The starting design is an antibody Fv against an ATP-binding protein from Bacteroidota, possibly a single domain of it, and it sits along an edge of the target rich in positive charge.

Target sequence: MPNKMSLQFGASTENLPIIRHFVQTHLRPIVADSLKVNQITVAIEELCANSILHANKEDPEKELRLELRLQGHTLHIYLYDPAPPYDLHAYPQEPRLLRADTNRPGGFGIYLIRRLIDRIDIRRRKGGSSVYHLVKELAP

Starting Fv: VH: EVQLVQSGAEVKKPGSSVKVSCKASGYTFTDYMINWVRQAPGQGLEWMGEIDPNDGETFYAQKFQGRVTITADKSTSTAYMELSSLRSEDTAVYYCARESYRGTIYYGFDYWGQGTTVTVSS VL: DIQMTQSPSSLSASVGDRVTITCRISENIGGNLAWYQQKPGKAPKLLIYAASNLADGVPSRFSGSGSGTDFTLTISSLQPEDFATYYCQHDDDSSTTFGQGTKLEIK

This is the structural model for those sequences.
Amino acid sequence: MPNKMSLQFGASTENLPIIRHFVQTHLRPIVADSLKVNQITVAIEELCANSILHANKEDPEKELRLELRLQGHTLHIYLYDPAPPYDLHAYPQEPRLLRADTNRPGGFGIYLIRRLIDRIDIRRRKGGSSVYHLVKELAP
Amino acid sequence: EVQLVQSGAEVKKPGSSVKVSCKASGYTFTDYMINWVRQAPGQGLEWMGEIDPNDGETFYAQKFQGRVTITADKSTSTAYMELSSLRSEDTAVYYCARESYRGTIYYGFDYWGQGTTVTVSS
Amino acid sequence: DIQMTQSPSSLSASVGDRVTITCRISENIGGNLAWYQQKPGKAPKLLIYAASNLADGVPSRFSGSGSGTDFTLTISSLQPEDFATYYCQHDDDSSTTFGQGTKLEIK
Repeated sequence: MPNKMSLQFGASTENLPIIRHFVQTHLRPIVADSLKVNQITVAIEELCANSILHANKEDPEKELRLELRLQGHTLHIYLYDPAPPYDLHAYPQEPRLLRADTNRPGGFGIYLIRRLIDRIDIRRRKGGSSVYHLVKELAP
Repeated sequence: EVQLVQSGAEVKKPGSSVKVSCKASGYTFTDYMINWVRQAPGQGLEWMGEIDPNDGETFYAQKFQGRVTITADKSTSTAYMELSSLRSEDTAVYYCARESYRGTIYYGFDYWGQGTTVTVSS
Repeated sequence: DIQMTQSPSSLSASVGDRVTITCRISENIGGNLAWYQQKPGKAPKLLIYAASNLADGVPSRFSGSGSGTDFTLTISSLQPEDFATYYCQHDDDSSTTFGQGTKLEIK
């Protein structure tokens, strides 16, 4: 049976610990491997941090919603963002642009998310809002 | 297979309303937005609005603002479009269409309903 | 306001011909443009997305090109089943816009 859980929060980095707790609390009962729970949590936290900082400019009046849904062995993660998608095309697409001699490059967080998550789809909604849809297949 | 099946043809009088249904199957209904597009006889395609079935958020084309209402019922995987204060120029075929994405790339409408003919006459 | 102009509005061609249809857009939109085929009495069918990518199940004789303001749909060798009206489509944060259509008829 799919389990749907939702968290609403303002665009403030003060909410990142709350987001982390929410994700860990709902993943632990369904993901046996604690390392995988941490990896998914880091990916979600990074997504939320980028939306807070770059798309919403840390405006706490901008309200976001994170939703987790389990469908069979597939974890679906939705971030509802009142702003247009931040520009993922500004991230380097070539791994060599992230070589060790590059400190804290812009776009590192999105590259990390792509490594930890199986699929990322971005819906741009009219009126300027967006929905990030992350998909992670959980081991059987 | 993905399917969008619409309700049957309607004949309406000016000033009345029509409500067209669009039942989705073959995919997760809440993962894709639904759009409504109409086509008057001999004319091109005209976008009316969109809905995200996951949270019910809508956006309407300015031409139809105030006359169109788009809704979705997650339990039946069905979207609805209601157009009020009908006029003869609202005579058209009305389509629902699924809006699709692949990765970060925006697609147009990858699956369409069969269309619903609405005739407005006195 | 974004204006979209398809050309030609209609054309006649023979089976085997190479056919080109254009869509001109009043503002630079990058590559976010789709092409649809519509046969009489039928719903439109997606052919091309993101200017140049072939939709699933669409024959390889269809291709799209262009970016910015000028976009082209090409049918490399016209087949009898290609008689239809063709529409370009652009989407942005306030509307979805279709071109006026190009009717393709057999000679």

Numbering runs sequentially along each chain. Antibody residues carry a chain label here, and unlabelled residues are the target's. Heavy-chain Asp52 and Asp55 meet the strand carrying Arg123 and Arg125, heavy-chain Tyr101 lies against Ile122 and Arg123, and both chains surround Lys126 in the adjoining loop.

All structures and binding changes here come from computation, with nothing measured at the bench. Each step makes one or more swaps in the parent, the best design so far.

## Around Lys126

Which way does predicted binding move with heavy-chain E50Q and F59D plus light-chain S95L? Downward, so the parent stays.

Heavy-chain Gln50 still rests against Lys126 but lacks the glutamate's salt bridge and backbone hydrogen bond. Heavy-chain Asp59 loses the phenylalanine's contact with Gly127, and light-chain Leu95, like the serine, only grazes Lys126. Heavy-chain Thr30 gains a backbone hydrogen bond to Arg123. A looser hold on the loop may explain the decline, though no single swap can be blamed.

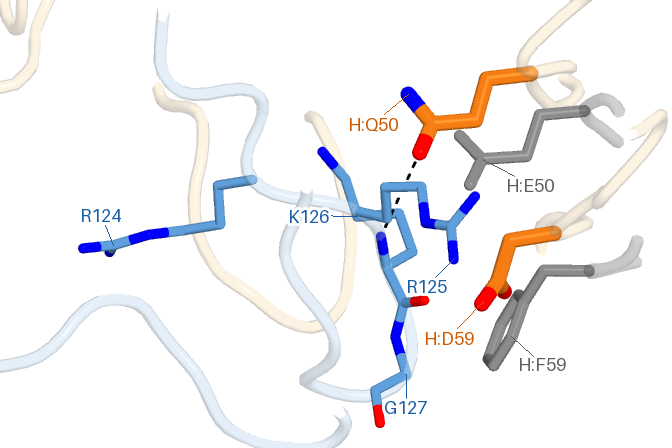
Heavy-chain E50Q and F59D near Lys126 and Gly127, with old side chains gray, new ones orange and target residues blue. Dashes in these pictures mark polar contacts in a single prediction; the text goes by what most predictions agree on, which may be fewer bonds.

## Larger side chains in CDR-L3

Would light-chain D93F and S94R make modelled binding better or worse? Worse, and neither is kept.

Light-chain Phe93 leans on Pro84 and Arg124, and its backbone hydrogen bond shifts from Gly127 to Gly128. Light-chain Arg94 pairs backbone to backbone with Lys126, which the serine only brushed, and heavy-chain Glu99 gains a salt bridge to that lysine. These contacts don't explain the drop, but trading an acid for a base may suit this positive surface poorly.

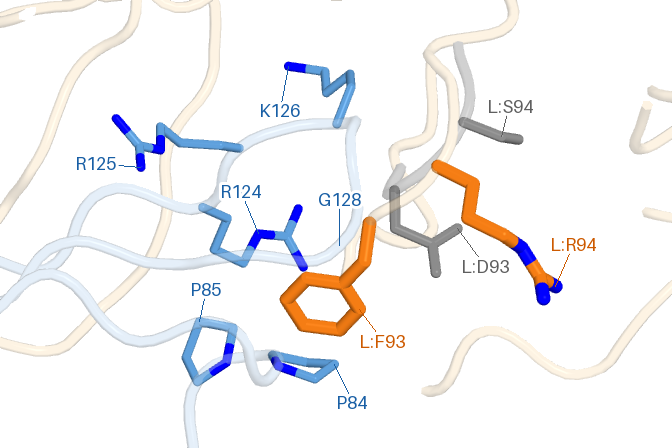
Light-chain D93F and S94R beside Pro84, Arg124, Lys126 and Gly128.

## A threonine and an aspartate

Compared with the parent, do heavy-chain Y101T and light-chain T96D improve predicted binding? No, it falls sharply, and both are dropped.

In the parent, heavy-chain Tyr101 covers Ile122 and Arg123 and hydrogen-bonds to the Arg124 backbone, while light-chain Thr96 hydrogen-bonds to Lys126. The variant has no reliable pose to read. Threonine probably covers too little of the strand, but either swap could be responsible.

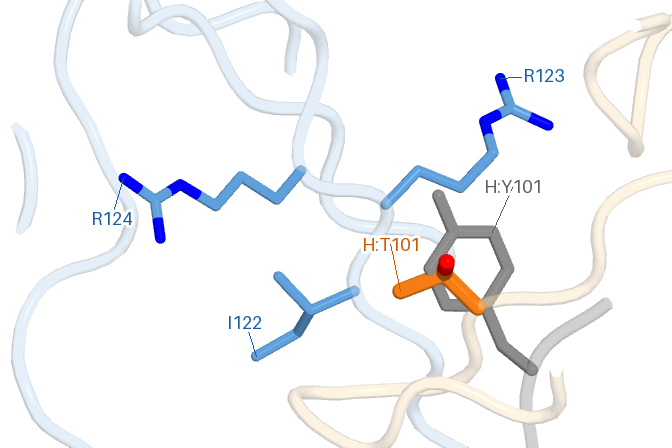
Heavy-chain Y101T laid onto the parent's pose, by Ile122, Arg123 and Arg124.

## Leucine in CDR-H2

Are heavy-chain D55L and light-chain S94A neutral for computed binding? No, they are very harmful, and the parent stands.

Heavy-chain Asp55 forms salt bridges with Arg65 and Arg125, which leucine cannot do, while light-chain Ser94 hardly reaches Lys126. The variant cannot be placed with confidence. The missing acid is the likelier cause, though it is not tested alone.

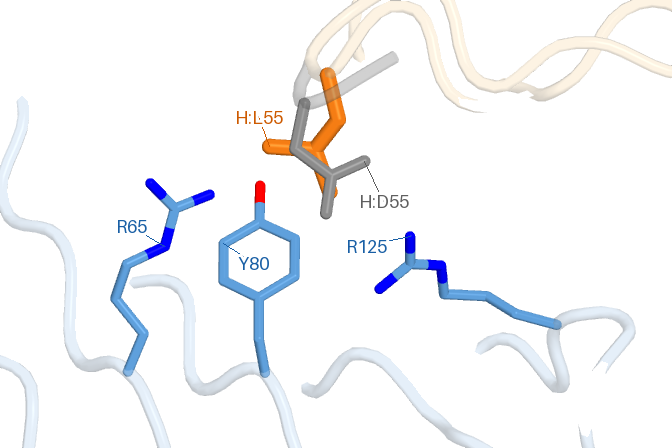
Heavy-chain D55L near Arg65, Tyr80 and Arg125.

## An acid in CDR-H3

Where does predicted binding go with heavy-chain Y101D alone? Far down, so the tyrosine stays.

An acid might seem a natural partner for Arg123 and Arg124, yet no dependable pose emerges. The tyrosine lays a broad ring against Ile122 and Arg123. This position appears to need that surface, which neither aspartate nor threonine offers.

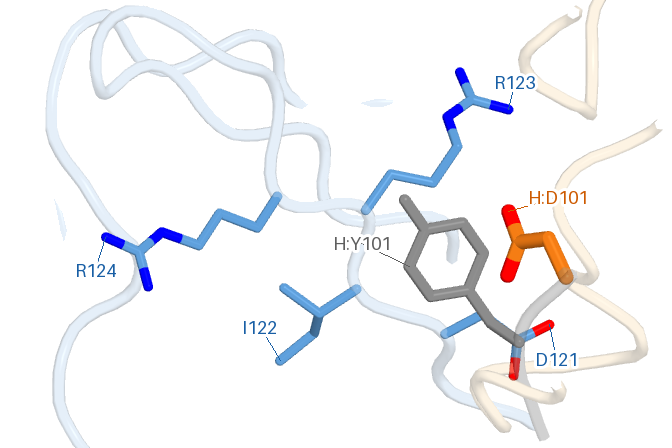
Heavy-chain Y101D laid onto the parent's pose, along Asp121 to Arg124.

## An amide facing the arginines

Would heavy-chain D52Q help or hurt modelled binding? It hurts badly and is discarded.

Heavy-chain Asp52 bridges Arg123 and Arg125, neighbours on the same face of the strand. Glutamine is longer and uncharged, and the complex no longer settles convincingly. Charge, reach or both may matter.

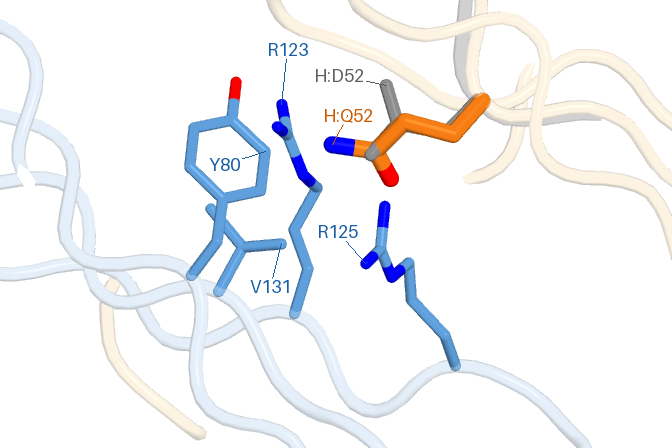
Heavy-chain D52Q laid onto the parent's pose, near Tyr80, Arg123 and Arg125.

## Glutamine with tryptophan

Do heavy-chain E50Q and Y101W improve on the parent's predicted binding? Yes, and the pair becomes the new parent.

Heavy-chain Trp101 gives up the tyrosine's hydrogen bond but spreads across Ile122, Arg123 and now Arg124. Heavy-chain Gln50 loses the salt bridge to Lys126, this time keeping the hydrogen bond to its backbone. The larger ring plausibly helps by covering the arginines' nonpolar stems, though the swaps share the credit.

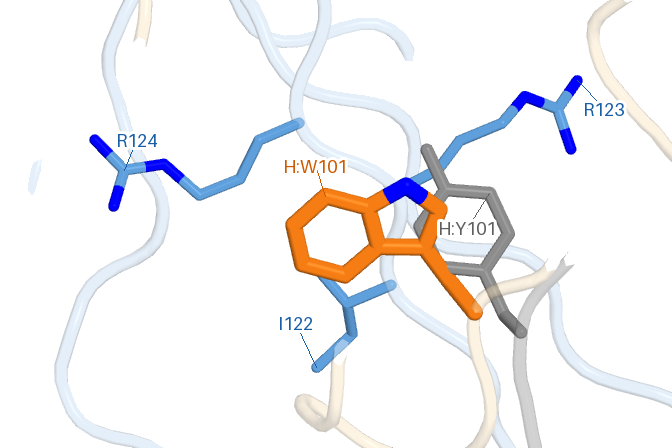
Heavy-chain Y101W against Ile122, Arg123 and Arg124.

## An amide beside the lysine

Is light-chain D91N neutral for computed binding? Yes, roughly, so the parent is unchanged.

The salt bridge to Lys126 becomes a hydrogen bond. Asparagine is close to aspartate in shape, and a polar partner seems enough to hold the lysine here.

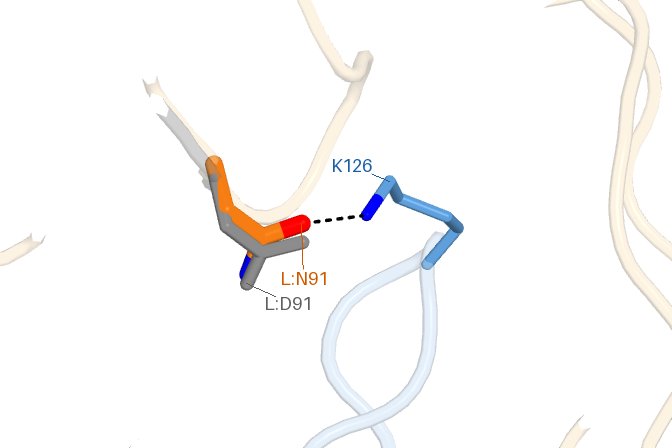
Light-chain D91N beside Lys126.

## Swaps across three loops

Which way does predicted binding move with heavy-chain D52Q and T104V plus light-chain T96F? Steeply downward, and none is kept.

The swaps remove heavy-chain Asp52's charge and the light-chain Thr96 hydroxyl that holds Lys126. Heavy-chain Thr104 only skims Ile122 in this parent. No trustworthy pose results, but heavy-chain D52Q did that alone earlier, so we learn little about its companions.

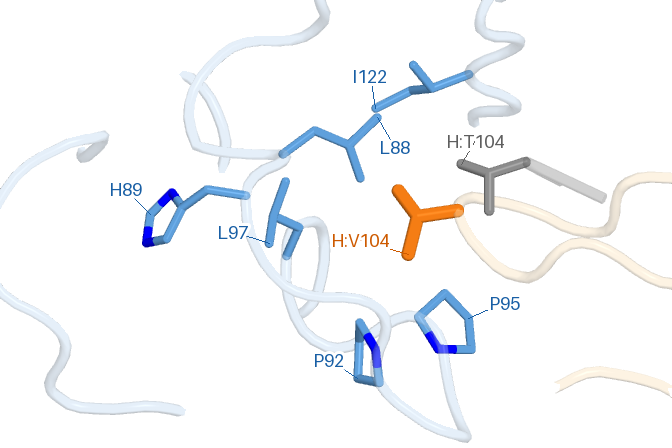
Heavy-chain T104V near Leu88, His89 and Ile122.

## Moving charges around

Would heavy-chain R102Y and T104D with light-chain D93S make modelled binding better or worse? Worse, so the parent holds.

Heavy-chain Tyr102 is as marginal to Asp121 as the arginine was. Heavy-chain Asp104 finds a hydrogen bond to His89, and heavy-chain Thr30 finds one to Arg123. Light-chain Ser93 keeps the backbone link to Gly127 but loses the aspartate's contact with Gly128 and the salt bridge it makes with Arg124 in this parent. That loss may outweigh the gains.

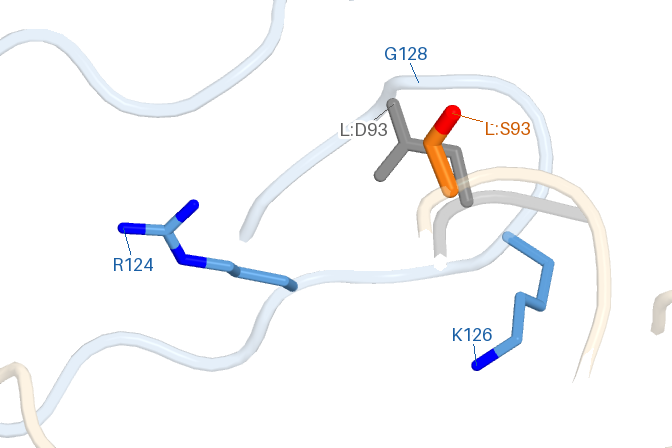
Light-chain D93S near Arg124, Lys126 and Gly128.

## A side chain for a glycine

Does heavy-chain G103E improve predicted binding over the parent? No, the two are about level, and the glycine stays.

Heavy-chain Glu103 preserves the backbone hydrogen bonds to Asp121 and Ile122, adds one to Ile120 and forms a salt bridge with Arg114. The contacts don't explain the flat result, although exposed salt bridges often contribute little because water competes for both partners.

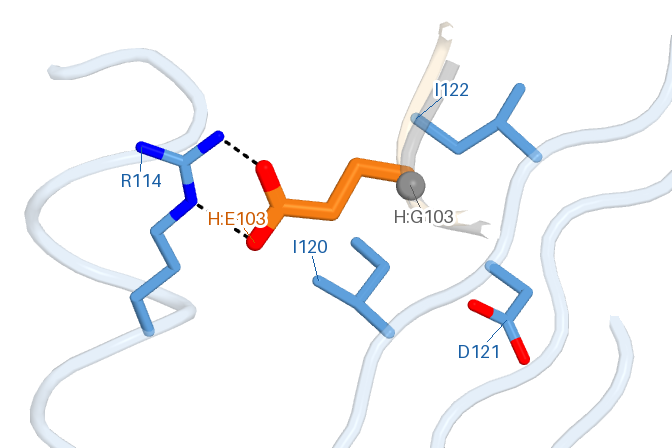
Heavy-chain G103E near Arg114, Ile120, Asp121 and Ile122.

## Longer polar side chains

Are heavy-chain T104Q and light-chain D91E and D92E neutral for computed binding? No, they are beneficial, and all three carry forward.

Heavy-chain Gln104 packs against Ile122, which the threonine only skimmed, and hydrogen-bonds to the backbone of Tyr86 and Leu88. Light-chain Glu91 now bridges Arg124 as well as Lys126. Light-chain Glu92 keeps the backbone hydrogen bond to Lys126, and heavy-chain Thr30 gains one to Arg123. Extra reach is a reasonable explanation for the group's gain.

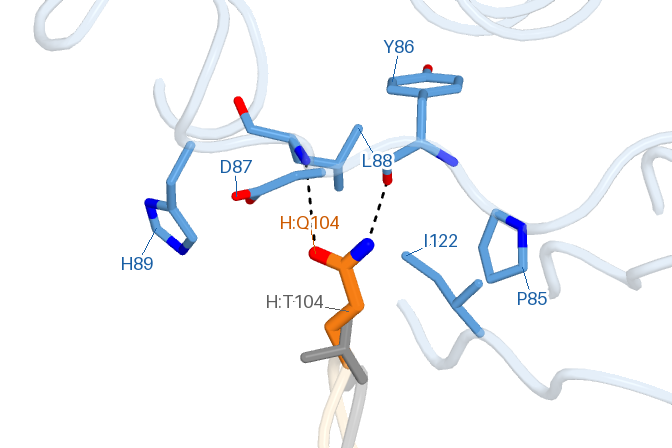
Heavy-chain T104Q beside Tyr86, Leu88 and Ile122.

## A ring facing the arginines

Where does predicted binding go with heavy-chain D52Y? Sharply down, and the aspartate remains.

Aromatic rings can stack on arginines, but this variant yields no credible pose. Tyrosine gives up the salt bridges to Arg123 and Arg125 and probably crowds the site too.

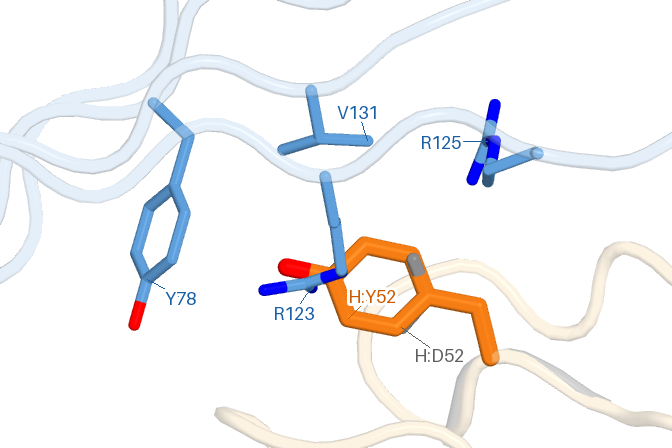
Heavy-chain D52Y laid onto the parent's pose, near Tyr78, Arg123 and Arg125.

## Glutamate, methionine and tyrosine

Would heavy-chain D31E and Q104M with light-chain D93Y help or hurt modelled binding? They hurt greatly and are set aside.

The antibody lands in a different pose. Heavy-chain Glu31 leaves Arg123 and His133 and just brushes the target's N-terminus. Heavy-chain Met104 abandons Tyr86, Leu88 and Ile122 for a patch including Met5, Ile30 and Leu70. Light-chain Tyr93 moves from Gly127 to Tyr78, Tyr80, Arg123 and Val131. The added nonpolar surface may encourage this poorer arrangement.

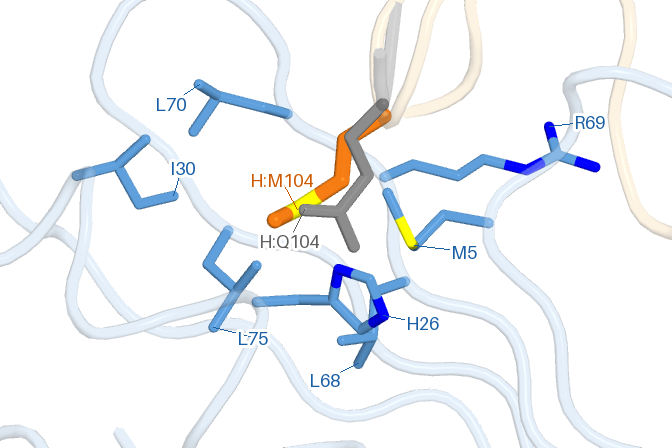
Heavy-chain Q104M, with the old binder laid onto the new pose, near Met5, His26, Ile30 and Leu70.

## A longer acid and a tryptophan

Do heavy-chain D52E and F59Q with light-chain E91W improve predicted binding? No, it drops a long way, and the parent stays.

Heavy-chain Glu52 keeps the salt bridge to Arg123 but merely rests against Arg125. Heavy-chain Gln59 loses Gly127, and light-chain Trp91 packs on Arg124 in place of the salt bridges to Arg124 and Lys126. Hydrogen bonds appear from heavy-chain Asn54 to Glu67 and light-chain Ser95 to Lys126, while heavy-chain Thr30 loses its own. Weaker charge pairing in both chains is the likely cost.

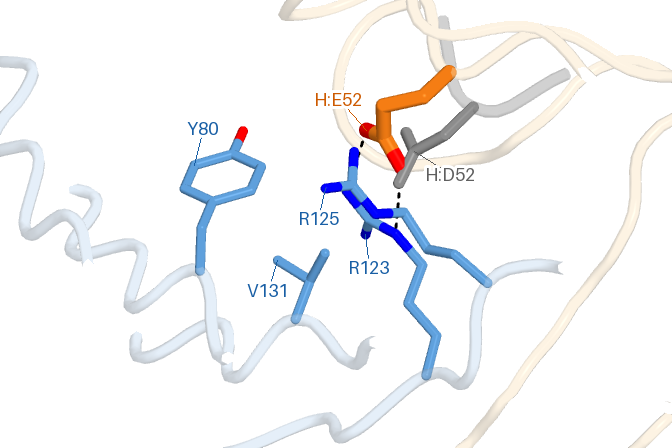
Heavy-chain D52E near Tyr80, Arg123 and Arg125.

## Nonpolar swaps in CDR-H3

Are heavy-chain G103V and Q104M neutral for computed binding? No, they are detrimental, and neither is kept.

Heavy-chain Val103 retains the backbone bond to Ile122 but loses the glycine's bonds to Ile120 and Asp121. Since glutamate was tolerated, valine's branching may be the difficulty. Heavy-chain Met104 touches Pro85 and Ile122 but cannot replace the glutamine's hydrogen bonds to Tyr86 and Leu88. Either loss could explain the decline.

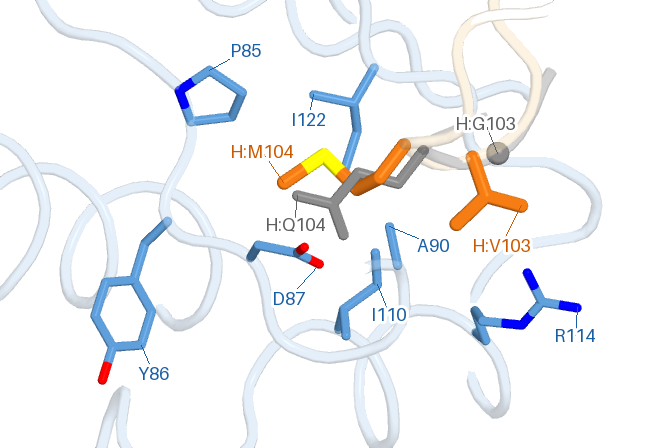
Heavy-chain G103V and Q104M near Pro85, Tyr86, Arg114 and Ile122.

## A shorter side chain in CDR-H2

Which way does predicted binding move with heavy-chain N54S? Upward, and the swap is kept.

The asparagine rested on Tyr78 and hydrogen-bonded to Tyr80. Heavy-chain Ser54 keeps that bond, packs on Tyr80 instead and adds a hydrogen bond to Arg123. This swap stands alone, so it earns the credit, probably because a compact hydroxyl fits better between these residues.

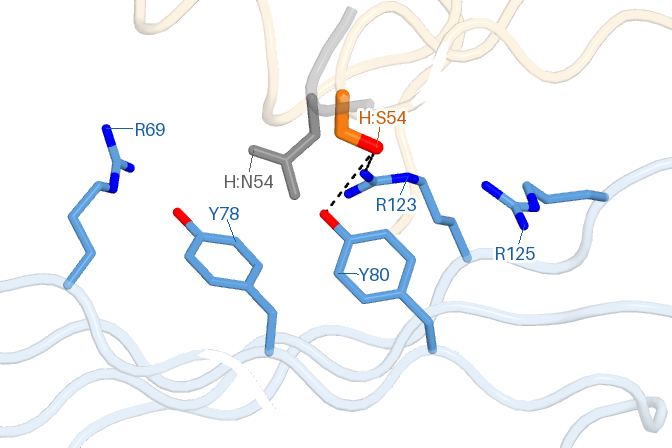
Heavy-chain N54S among Tyr78, Tyr80 and Arg123.

## What this target wants

The best design carries heavy-chain E50Q, N54S, Y101W and T104Q with light-chain D91E and D92E. It has a confident modelled interface and is predicted to bind far better than the start.

Final Fv: VH: EVQLVQSGAEVKKPGSSVKVSCKASGYTFTDYMINWVRQAPGQGLEWMGQIDPSDGETFYAQKFQGRVTITADKSTSTAYMELSSLRSEDTAVYYCARESWRGQIYYGFDYWGQGTTVTVSS VL: DIQMTQSPSSLSASVGDRVTITCRISENIGGNLAWYQQKPGKAPKLLIYAASNLADGVPSRFSGSGSGTDFTLTISSLQPEDFATYYCQHEEDSSTTFGQGTKLEIK

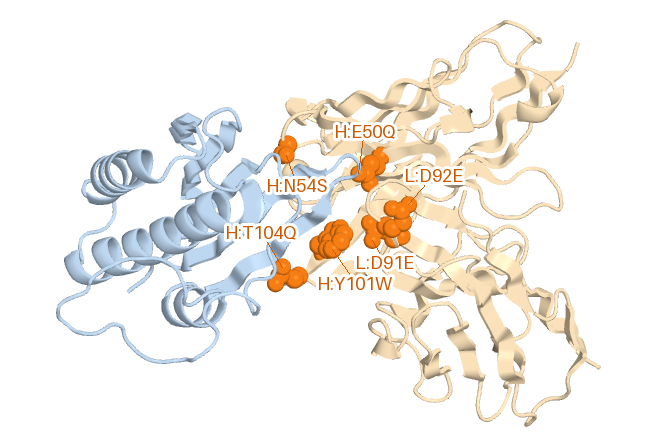
The final complex, with the target pale blue, the binder pale orange and side chains changed from the start as orange spheres.

The predictions favor a binder that grips Ile122 through Gly127 with well-placed acids and a broad aromatic ring. Single swaps give the firmest lessons: keep heavy-chain Asp52 between Arg123 and Arg125, keep a large ring at heavy-chain 101, and prefer serine to asparagine at heavy-chain 54.

Grouped swaps point, less certainly, to heavy-chain Asp55 by Arg125, heavy-chain Phe59 over Lys126 and Gly127, and light-chain Glu91 and Asp93 by Arg124. They also favor glutamine at heavy-chain 104 to reach the Tyr86 and Leu88 backbone. Lys126 appears content with some neutral polar partners, as at heavy-chain 50 and light-chain 96, while heavy-chain 103 seems to contribute mainly through its backbone.

The predictions argue against replacing the arginine-facing acids with nonpolar residues, shrinking the ring, or trading CDR-H3's hydrogen bonds for nonpolar contact. Nor do they reward adding acids indiscriminately: on this positive surface, shape and reach appear to matter alongside charge.